# Minibinder variants against an Actinomycetota glutaredoxin

The target is glutaredoxin from Actinomycetota.

Target sequence: MAESEGGEAVFYWRPGCPFCHVLDAGLRRAGVEVTRVDIWADPRAAAEVRSITGGDETVPTVVVGGSAMVNPSTSQVVAAVREHAPHLLRATEETSGGDRGGSRSWLARLLGG

Starting binder sequence: SNYALKEAVRIMKEAMEEGYSLAAVDKLRKAADKIKDKEFASLVRAAAQALKNGDYENFDLIYEYLKRVVEANN

Computed backbone of the complex, before any changes:
């Protein structure tokens, strides 16, 4: 029984995959804990992805509590984690609450304002 | 080429500075047409779609990644 083997959120990726890098950054920012598996380094993981996708090795692919998502956005993964494995959302106290009091303060710093 | 990708990153930055201007959607799609690497082209098209949909967090994530790619190649 390989599904739900304790990781509960598995992020399948490969080296050089731009969408994988974007999703990884989003999951880190959102505080989502995932087990990251390089399918080029693990033939069994590649086979699991083929099983999910119906024959190809499309990544990024994320499995949360037995539910699989091919090329999901960060928000789609967060929603699945909230529903199926909420303990994987770290309590990210919204950047310590002392940063200007707005959820968009990091964006203002990014834009130079 | 790297030039086309740099142009896409510049367009994204300008869109952000203009309050996520939708004028950038067509510009990004045109820039993507010039990008030789298919995966980077797809990412730039994904950024254009994110902008069109008001998904600014995904737009920003794509921008930050592509900006670092461009910087690493210089």
């Amino acid at each position: 029984m390989a599904e739900s083997e304790g990781g509960e959120a598995v992020f399948y990726w490969r080296p050089g995959c731009p969408f994988c890098h974007v999703l990884d950054a989003g999951l880190r920012r959102a505080g989502v804990e995932v087990t990251r598996v390089d399918i080029w380094a693990d033939p069994r993981a590649a086979a699991e992805v083929r099983s999910i996708t119906g024959g190809d090795e499309t990544v990024p692919t994320v499995v949360v509590g037995g539910s699989a998502m091919v090329n999901p956005s960060t928000s789609q993964v967060v929603a699945a984690v909230r529903e199926h494995a909420p303990h994987l959302l770290r309590a990210t106290e919204e950047t310590s609450g002392g940063d200007r009091g707005g959820s968009r303060s990091w964006l203002a710093r990014l834009l130079g304002g | 080429s790297n030039y086309a990708l740099k142009e896409a990153v510049r367009i994204m930055k300008e869109a952000m500075e203009e309050g996520y201007s939708l004028a950038a959607v067509d510009k990004l799609r045109k820039a993507a047409d010039k990008i030789k690497d298919k995966e980077f082209a797809s990412l730039v098209r994904a950024a254009a779609q994110a902008l069109k949909n008001g998904d600014y967090e995904n737009f920003d994530l794509i921008y930050e990644y592509l900006k670092r790619v461009v910087e690493a190649n210089n």

All structures and outcomes here reflect a model's prediction of the interface, and none is measured in a laboratory.

## N58->E

The first candidate, N58->E in binder helix 4, is expected to enhance affinity greatly. The asparagine only grazes target V22, whereas the glutamate rests against target S73. Its extra length probably helps it reach that loop. This candidate becomes the baseline, the running best on which the following ones are built.

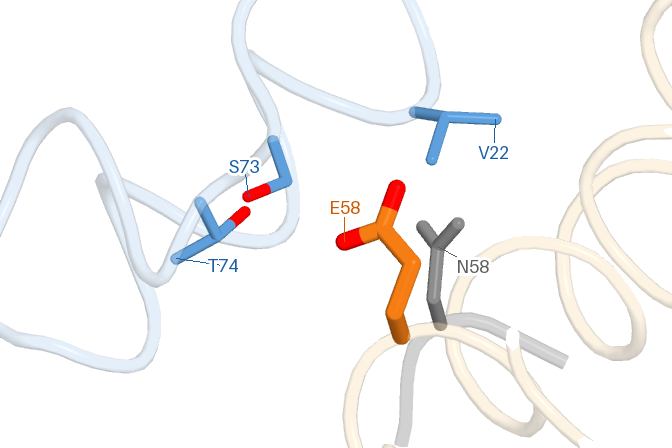
N58->E near target V22, S73 and T74, with the old side chain in gray, the new one in orange and target residues in blue. Here and below, any dashes link polar atoms that lie close in one sampled model; a bond that most other predictions lack is treated as absent in the text.

## S42->I

In binder helix 3, S42->I ranks far worse than the baseline. Serine and isoleucine both lie against target F19, so the contacts alone do not explain the drop. A bulkier, beta-branched side chain may fit poorly between the helix and the aromatic ring. The binder keeps S42.

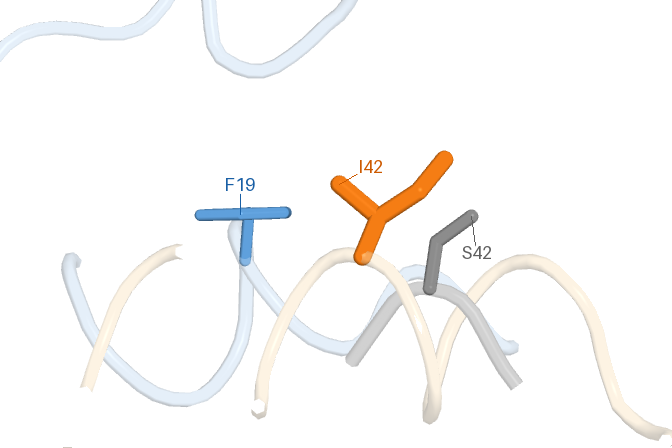
S42->I beside target F19.

## L61->E/Y63->M

The helix 4 pair L61->E/Y63->M is computed to be strongly unfavorable. Binder L61 covers target A25 and G26, while glutamate keeps G26, leaves A25 and hydrogen-bonds to target T74. The baseline's salt bridge from binder E64 to target R29 also disappears. Position 63 makes no lasting contact in either form, which suggests that the cost lies in putting a charge on a nonpolar patch. Neither replacement is kept.

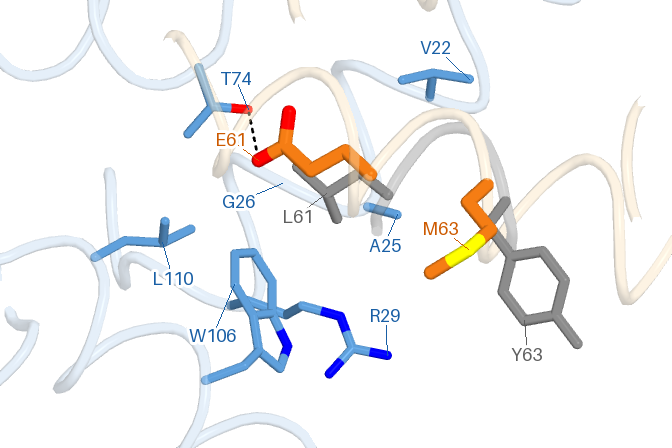
L61->E/Y63->M, with target residues including A25, G26, R29 and T74.

## L61->G/Y63->S

With L61->G/Y63->S, the design is much less likely to bind, by the model. Glycine gives up the leucine's hold on target A25 and G26 and just brushes target V22, and the binder shifts. Residue 63 stays out of the interface. Lost packing and glycine's tendency to loosen helices may both contribute. The baseline is unchanged.

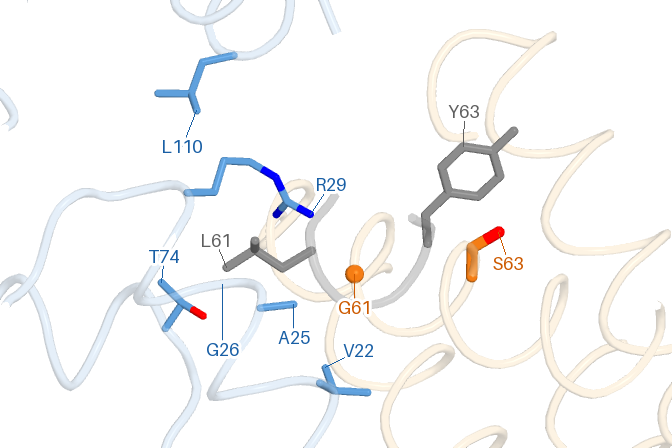
L61->G/Y63->S, with target residues including V22, A25 and G26.

## L61->T

On its own, L61->T is predicted to weaken binding sharply. Threonine touches target V22 and A25 and hydrogen-bonds to target R29, but lacks the leucine's contact with G26. A new polar bond apparently cannot make up for a longer hydrophobic side chain lying across the target helix, and L61 stays.

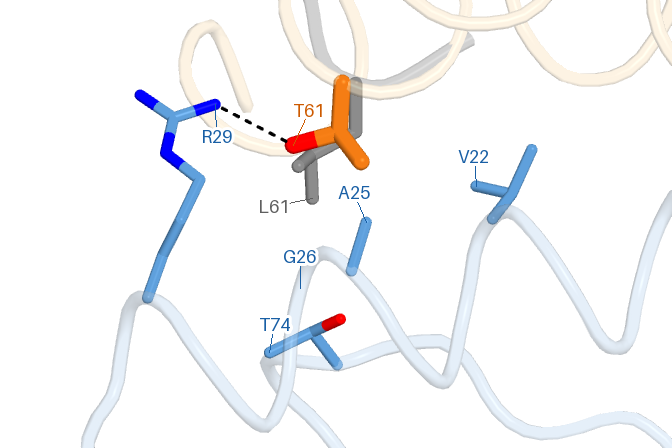
L61->T among target V22, A25, G26, R29 and T74.

## L43->F

The helix 3 replacement L43->F ranks far below the baseline. Leucine nestles among target P18, F19 and V22. With phenylalanine the model cannot place the binder reliably, so there are no new contacts to interpret. The rigid ring may be too large for this hydrophobic site, and it is not adopted.

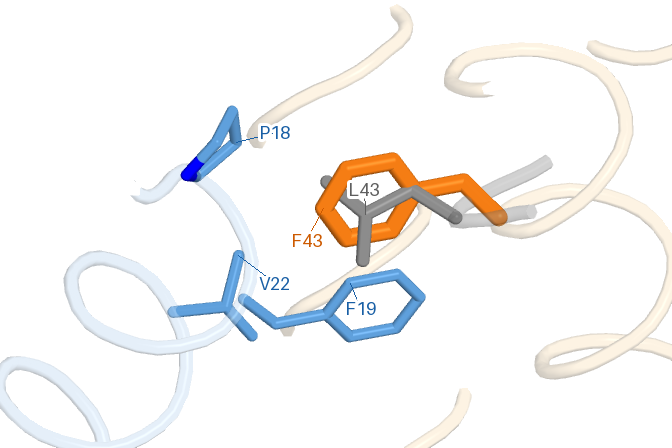
L43->F with target P18, F19 and V22.

## Y20->K/Y65->L

Combining Y20->K in a binder loop with Y65->L in helix 4 is expected to reduce affinity. Neither residue at position 20 engages the target. Leucine at 65 meets the same target residues as tyrosine, P18, H21 and V22, but the binder moves and its L43 loses touch with target V22. The broad ring may help seat the binder, although the pair does not isolate that effect. Both tyrosines remain.

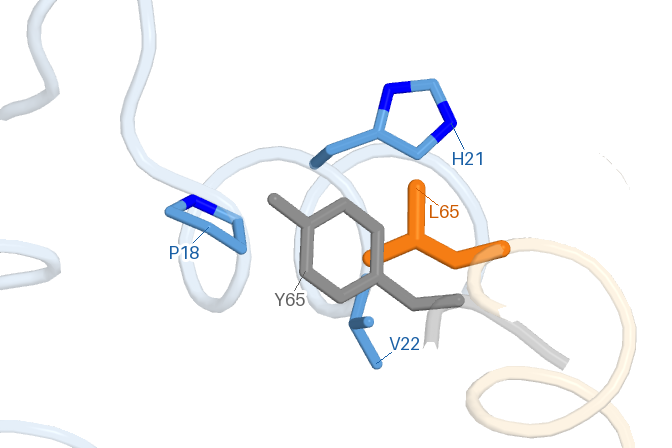
Y65->L with target P18, H21 and V22.

## K13->R/E39->M

The candidate K13->R/E39->M ranks about level with the baseline. Binder position 13, in helix 1, has no regular target partner before or after. In helix 3, E39 forms a salt bridge with target R14 and leans on P18, while methionine contacts target P18 and F19. Binder I62 also loses its contact with target V22. New nonpolar packing may offset these losses, but the pair is not carried forward.

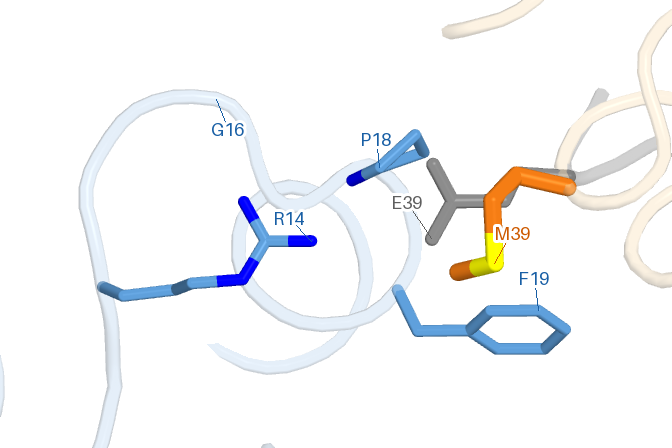
E39->M near target R14, G16, P18 and F19.

## E58->Q/D60->E

In helix 4, E58->Q/D60->E is computed to be roughly neutral. Glutamine preserves the contact with target S73 and hydrogen-bonds to the backbone of target T74, which suggests that position 58 does not need a charge. Binder D60 only skims target L107, whereas E60 forms a salt bridge with target R29. These polar contacts bring no clear predicted gain, so the baseline stands.

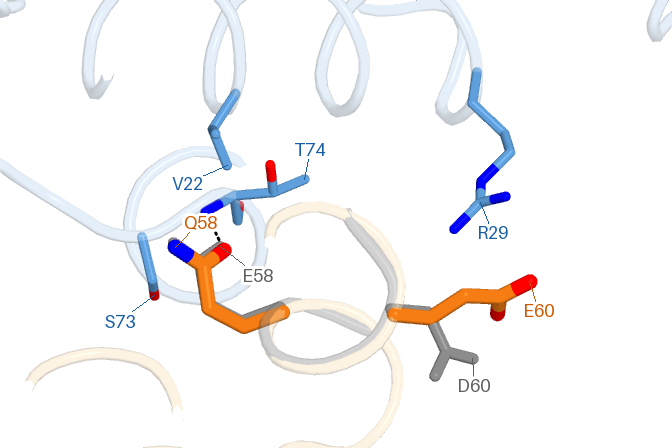
E58->Q/D60->E near target R29, S73 and T74, with the old binder laid onto the new pose.

## L61->Q/E64->V

Together, L61->Q/E64->V are predicted to weaken binding substantially. Glutamine trades the leucine's packing against target A25 and G26 for a hydrogen bond to target T74. One helical turn away, binder E64 pairs with target R29 and touches L110, while valine manages only a glancing contact with target L107. Either loss could matter, and both replacements are dropped.

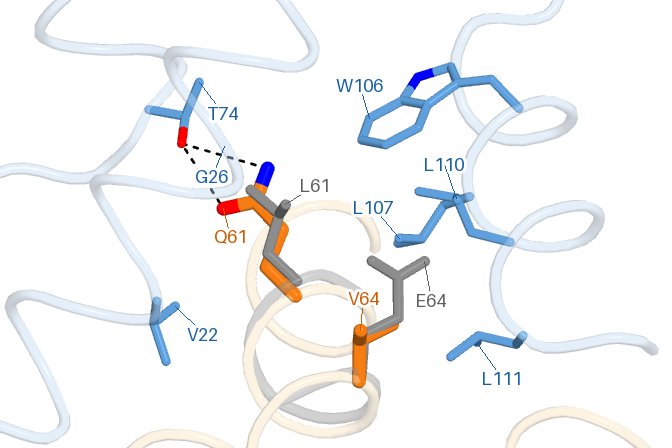
L61->Q/E64->V, with target residues including G26, T74, L107 and L110.

## L61->K

By the model, L61->K makes binding far less likely. Where leucine fits over target A25 and G26, the lysine variant yields no trustworthy arrangement of the complex. A positive charge plausibly suits neither that nonpolar patch nor the nearby target R29. The baseline retains leucine.

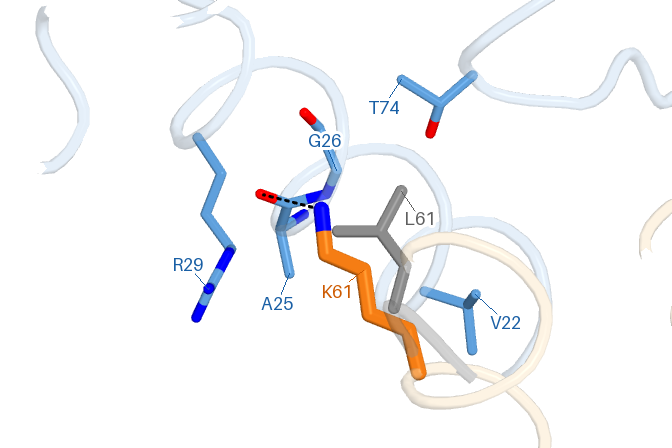
L61->K with target V22, A25, G26, R29 and T74.

## S42->Y/D60->W

The double replacement S42->Y/D60->W ranks worse than the baseline. Tyrosine, like serine, sits against target F19. Tryptophan exchanges the aspartate's faint contact with target L107 for a place against target R29, and binder E64 loses its salt bridge to that arginine. The indole may compete for R29, or the tyrosine may crowd F19, but the effects cannot be separated. Neither is kept.

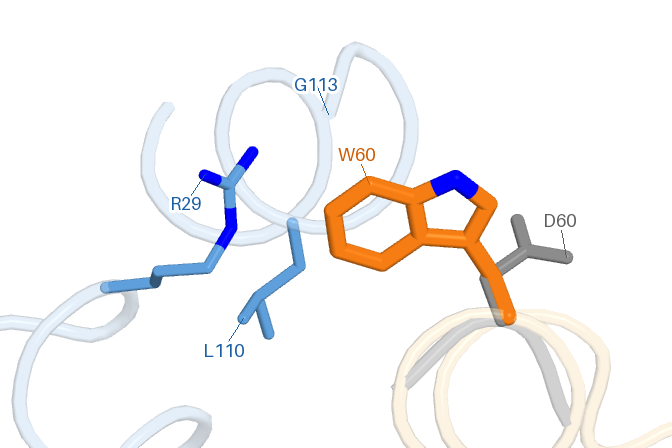
D60->W near target R29, L110 and G113, with the old binder superimposed on the new pose.

## D55->Y/Y65->A

The candidate D55->Y/Y65->A is computed to be highly unfavorable. In the baseline, binder loop residue D55 lightly touches target S75, and Y65 spans target P18, H21 and V22. The variant's placement is too uncertain to compare contacts. Cutting the ring at 65 down to a methyl group is a likely cause, though the loop change may contribute. The pair is set aside.

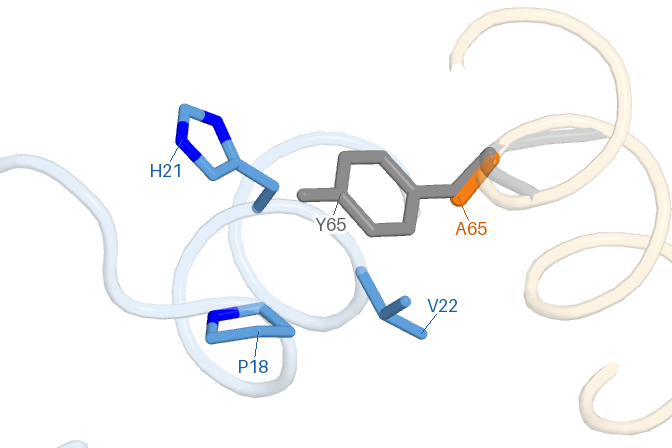
Y65->A with target P18, H21 and V22, the variant laid onto the earlier design's pose.

## D60->M/Y65->Q

Pairing D60->M/Y65->Q in helix 4 is expected to reduce affinity severely. Again the model settles on no dependable binding mode. Binder D60 hardly reaches target L107, so suspicion falls mainly on position 65, where a flexible amide probably substitutes poorly for a ring against target P18, H21 and V22. The baseline keeps D60 and Y65.

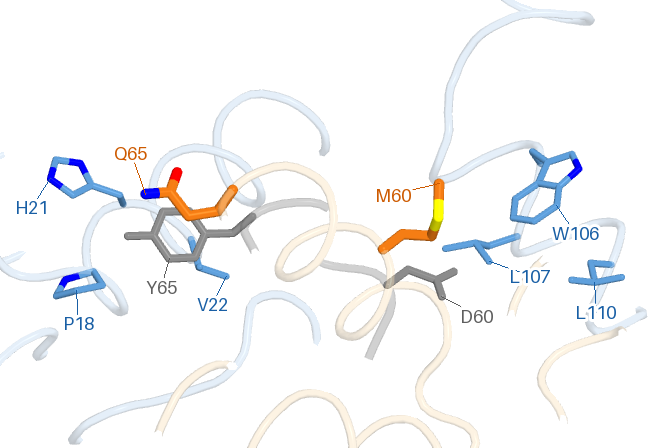
D60->M/Y65->Q with target P18, H21, V22, W106, L107 and L110.

## S42->V

The single replacement S42->V is predicted to weaken binding. Valine keeps the serine's contact with target F19, so no missing partner accounts for the result. It is beta-branched like isoleucine but smaller, and its milder penalty is consistent with limited room beside the ring. Serine stays in place.

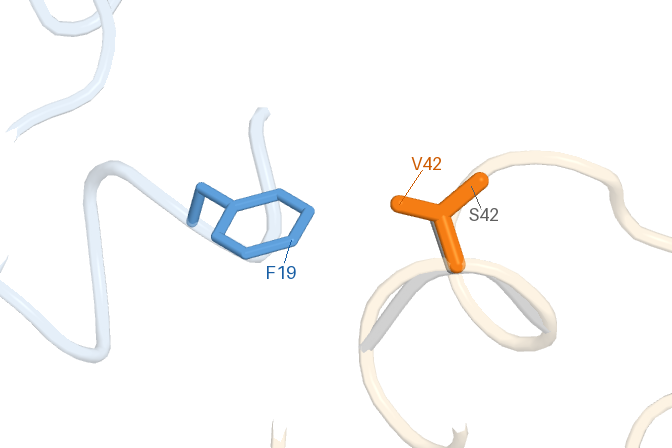
S42->V beside target F19, with the old binder overlaid on the new pose.

## S42->A/E64->D

With S42->A/E64->D, expected affinity is essentially unchanged. Alanine still meets target F19, suggesting that small size matters more here than the serine hydroxyl. The shorter aspartate at 64 preserves the salt bridge to target R29 but not the contact with target L110, and the binder repositions. The baseline continues without either replacement.

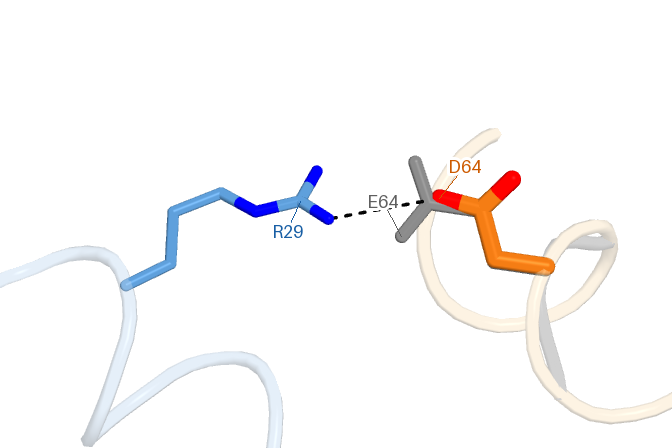
E64->D beside target R29, with the old binder laid onto the new pose.

## E17->D/R45->K

The combination of E17->D in binder helix 1 and R45->K in helix 3 is computed to be favorable. Both preserve charge, and neither position holds a consistent target contact before or after. Elsewhere, binder E57 gains packing against target R109. Any effect is presumably indirect, and the contacts do not reveal which replacement is responsible. Both join E58 in the new baseline.

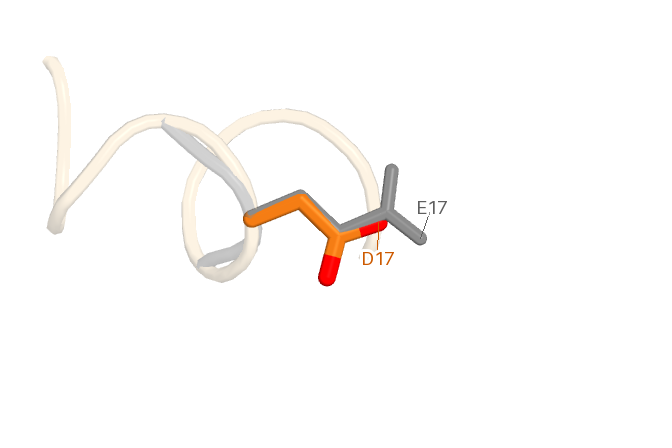
E17->D, with the old binder laid onto the new pose and no target residue near enough to draw.

## L61->Y

Against the updated baseline, L61->Y ranks much worse. Leucine here contacts target A25, G26 and W106, while tyrosine lies against target G26, R29 and T74. Binder E57 also loses its packing with target W106 and R109, along with its salt bridge to R109. The larger ring seems unable to occupy the leucine's niche without disturbing its neighbors, and it is not retained.

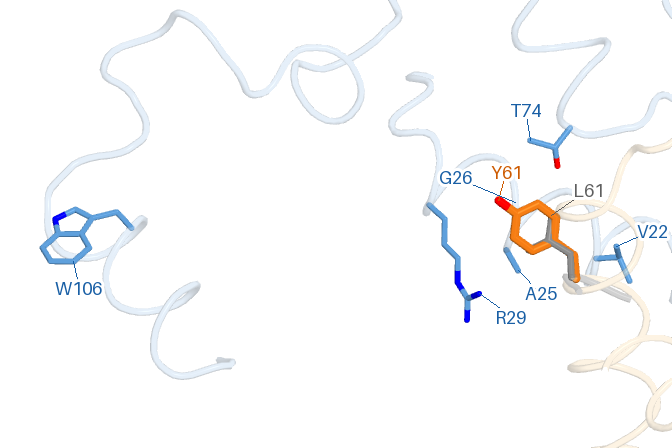
L61->Y among target V22, A25, G26, R29, T74 and W106.

## E17->D/R45->K/N58->E

The best design overall carries E17->D/R45->K/N58->E. It ranks far better than the starting binder, and the model is confident in its interface.

Final binder sequence: SNYALKEAVRIMKEAMDEGYSLAAVDKLRKAADKIKDKEFASLVKAAAQALKNGDYEEFDLIYEYLKRVVEANN

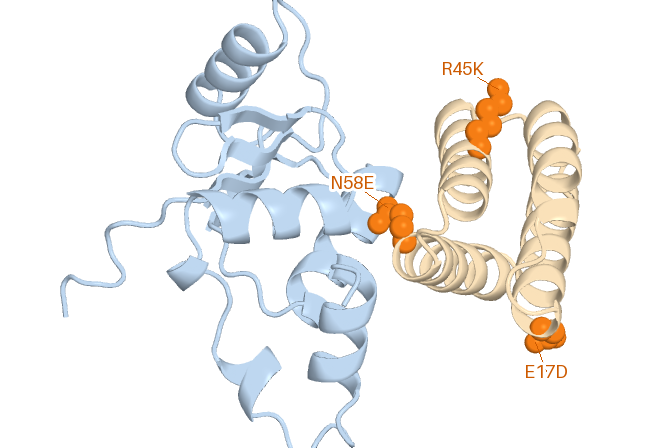
The whole final complex, with the target in pale blue, the binder in pale orange and the side chains that differ from the start as orange spheres.

## What the predictions favor

The predictions favor a closely fitted hydrophobic center on binder helices 3 and 4. L43 sits among target P18, F19 and V22, L61 covers target A25, G26 and W106, and Y65 spans target P18, H21 and V22. Binder F40, A46 and I62 fill in around them. Leucine is preferred at 43 and 61, and a small serine or alanine at 42, opposite target F19. Tyrosine appears best at 65, although it is only ever replaced alongside another residue.

Around this center, the model favors polar side chains. Binder position 58 does well with glutamate, and apparently glutamine, reaching target S73 and the T74 backbone. Acidic binder residues at 39, 57 and 64 pair with target R14, R109 and R29, respectively, and binder D55 hydrogen-bonds to target S75. This rim looks more tolerant, since candidates with M39, E60 or D64 hold their rank. Away from the interface, D17 and K45 are favored as a pair.

The changes to avoid, by these predictions, are charged, polar, tiny or aromatic substitutes like those tried for L61, phenylalanine at 43, beta-branched and probably other bulky residues at 42, and loss of the ring at 65. A hydrogen bond gained at position 61 does not repay the leucine packing it displaces in any candidate here.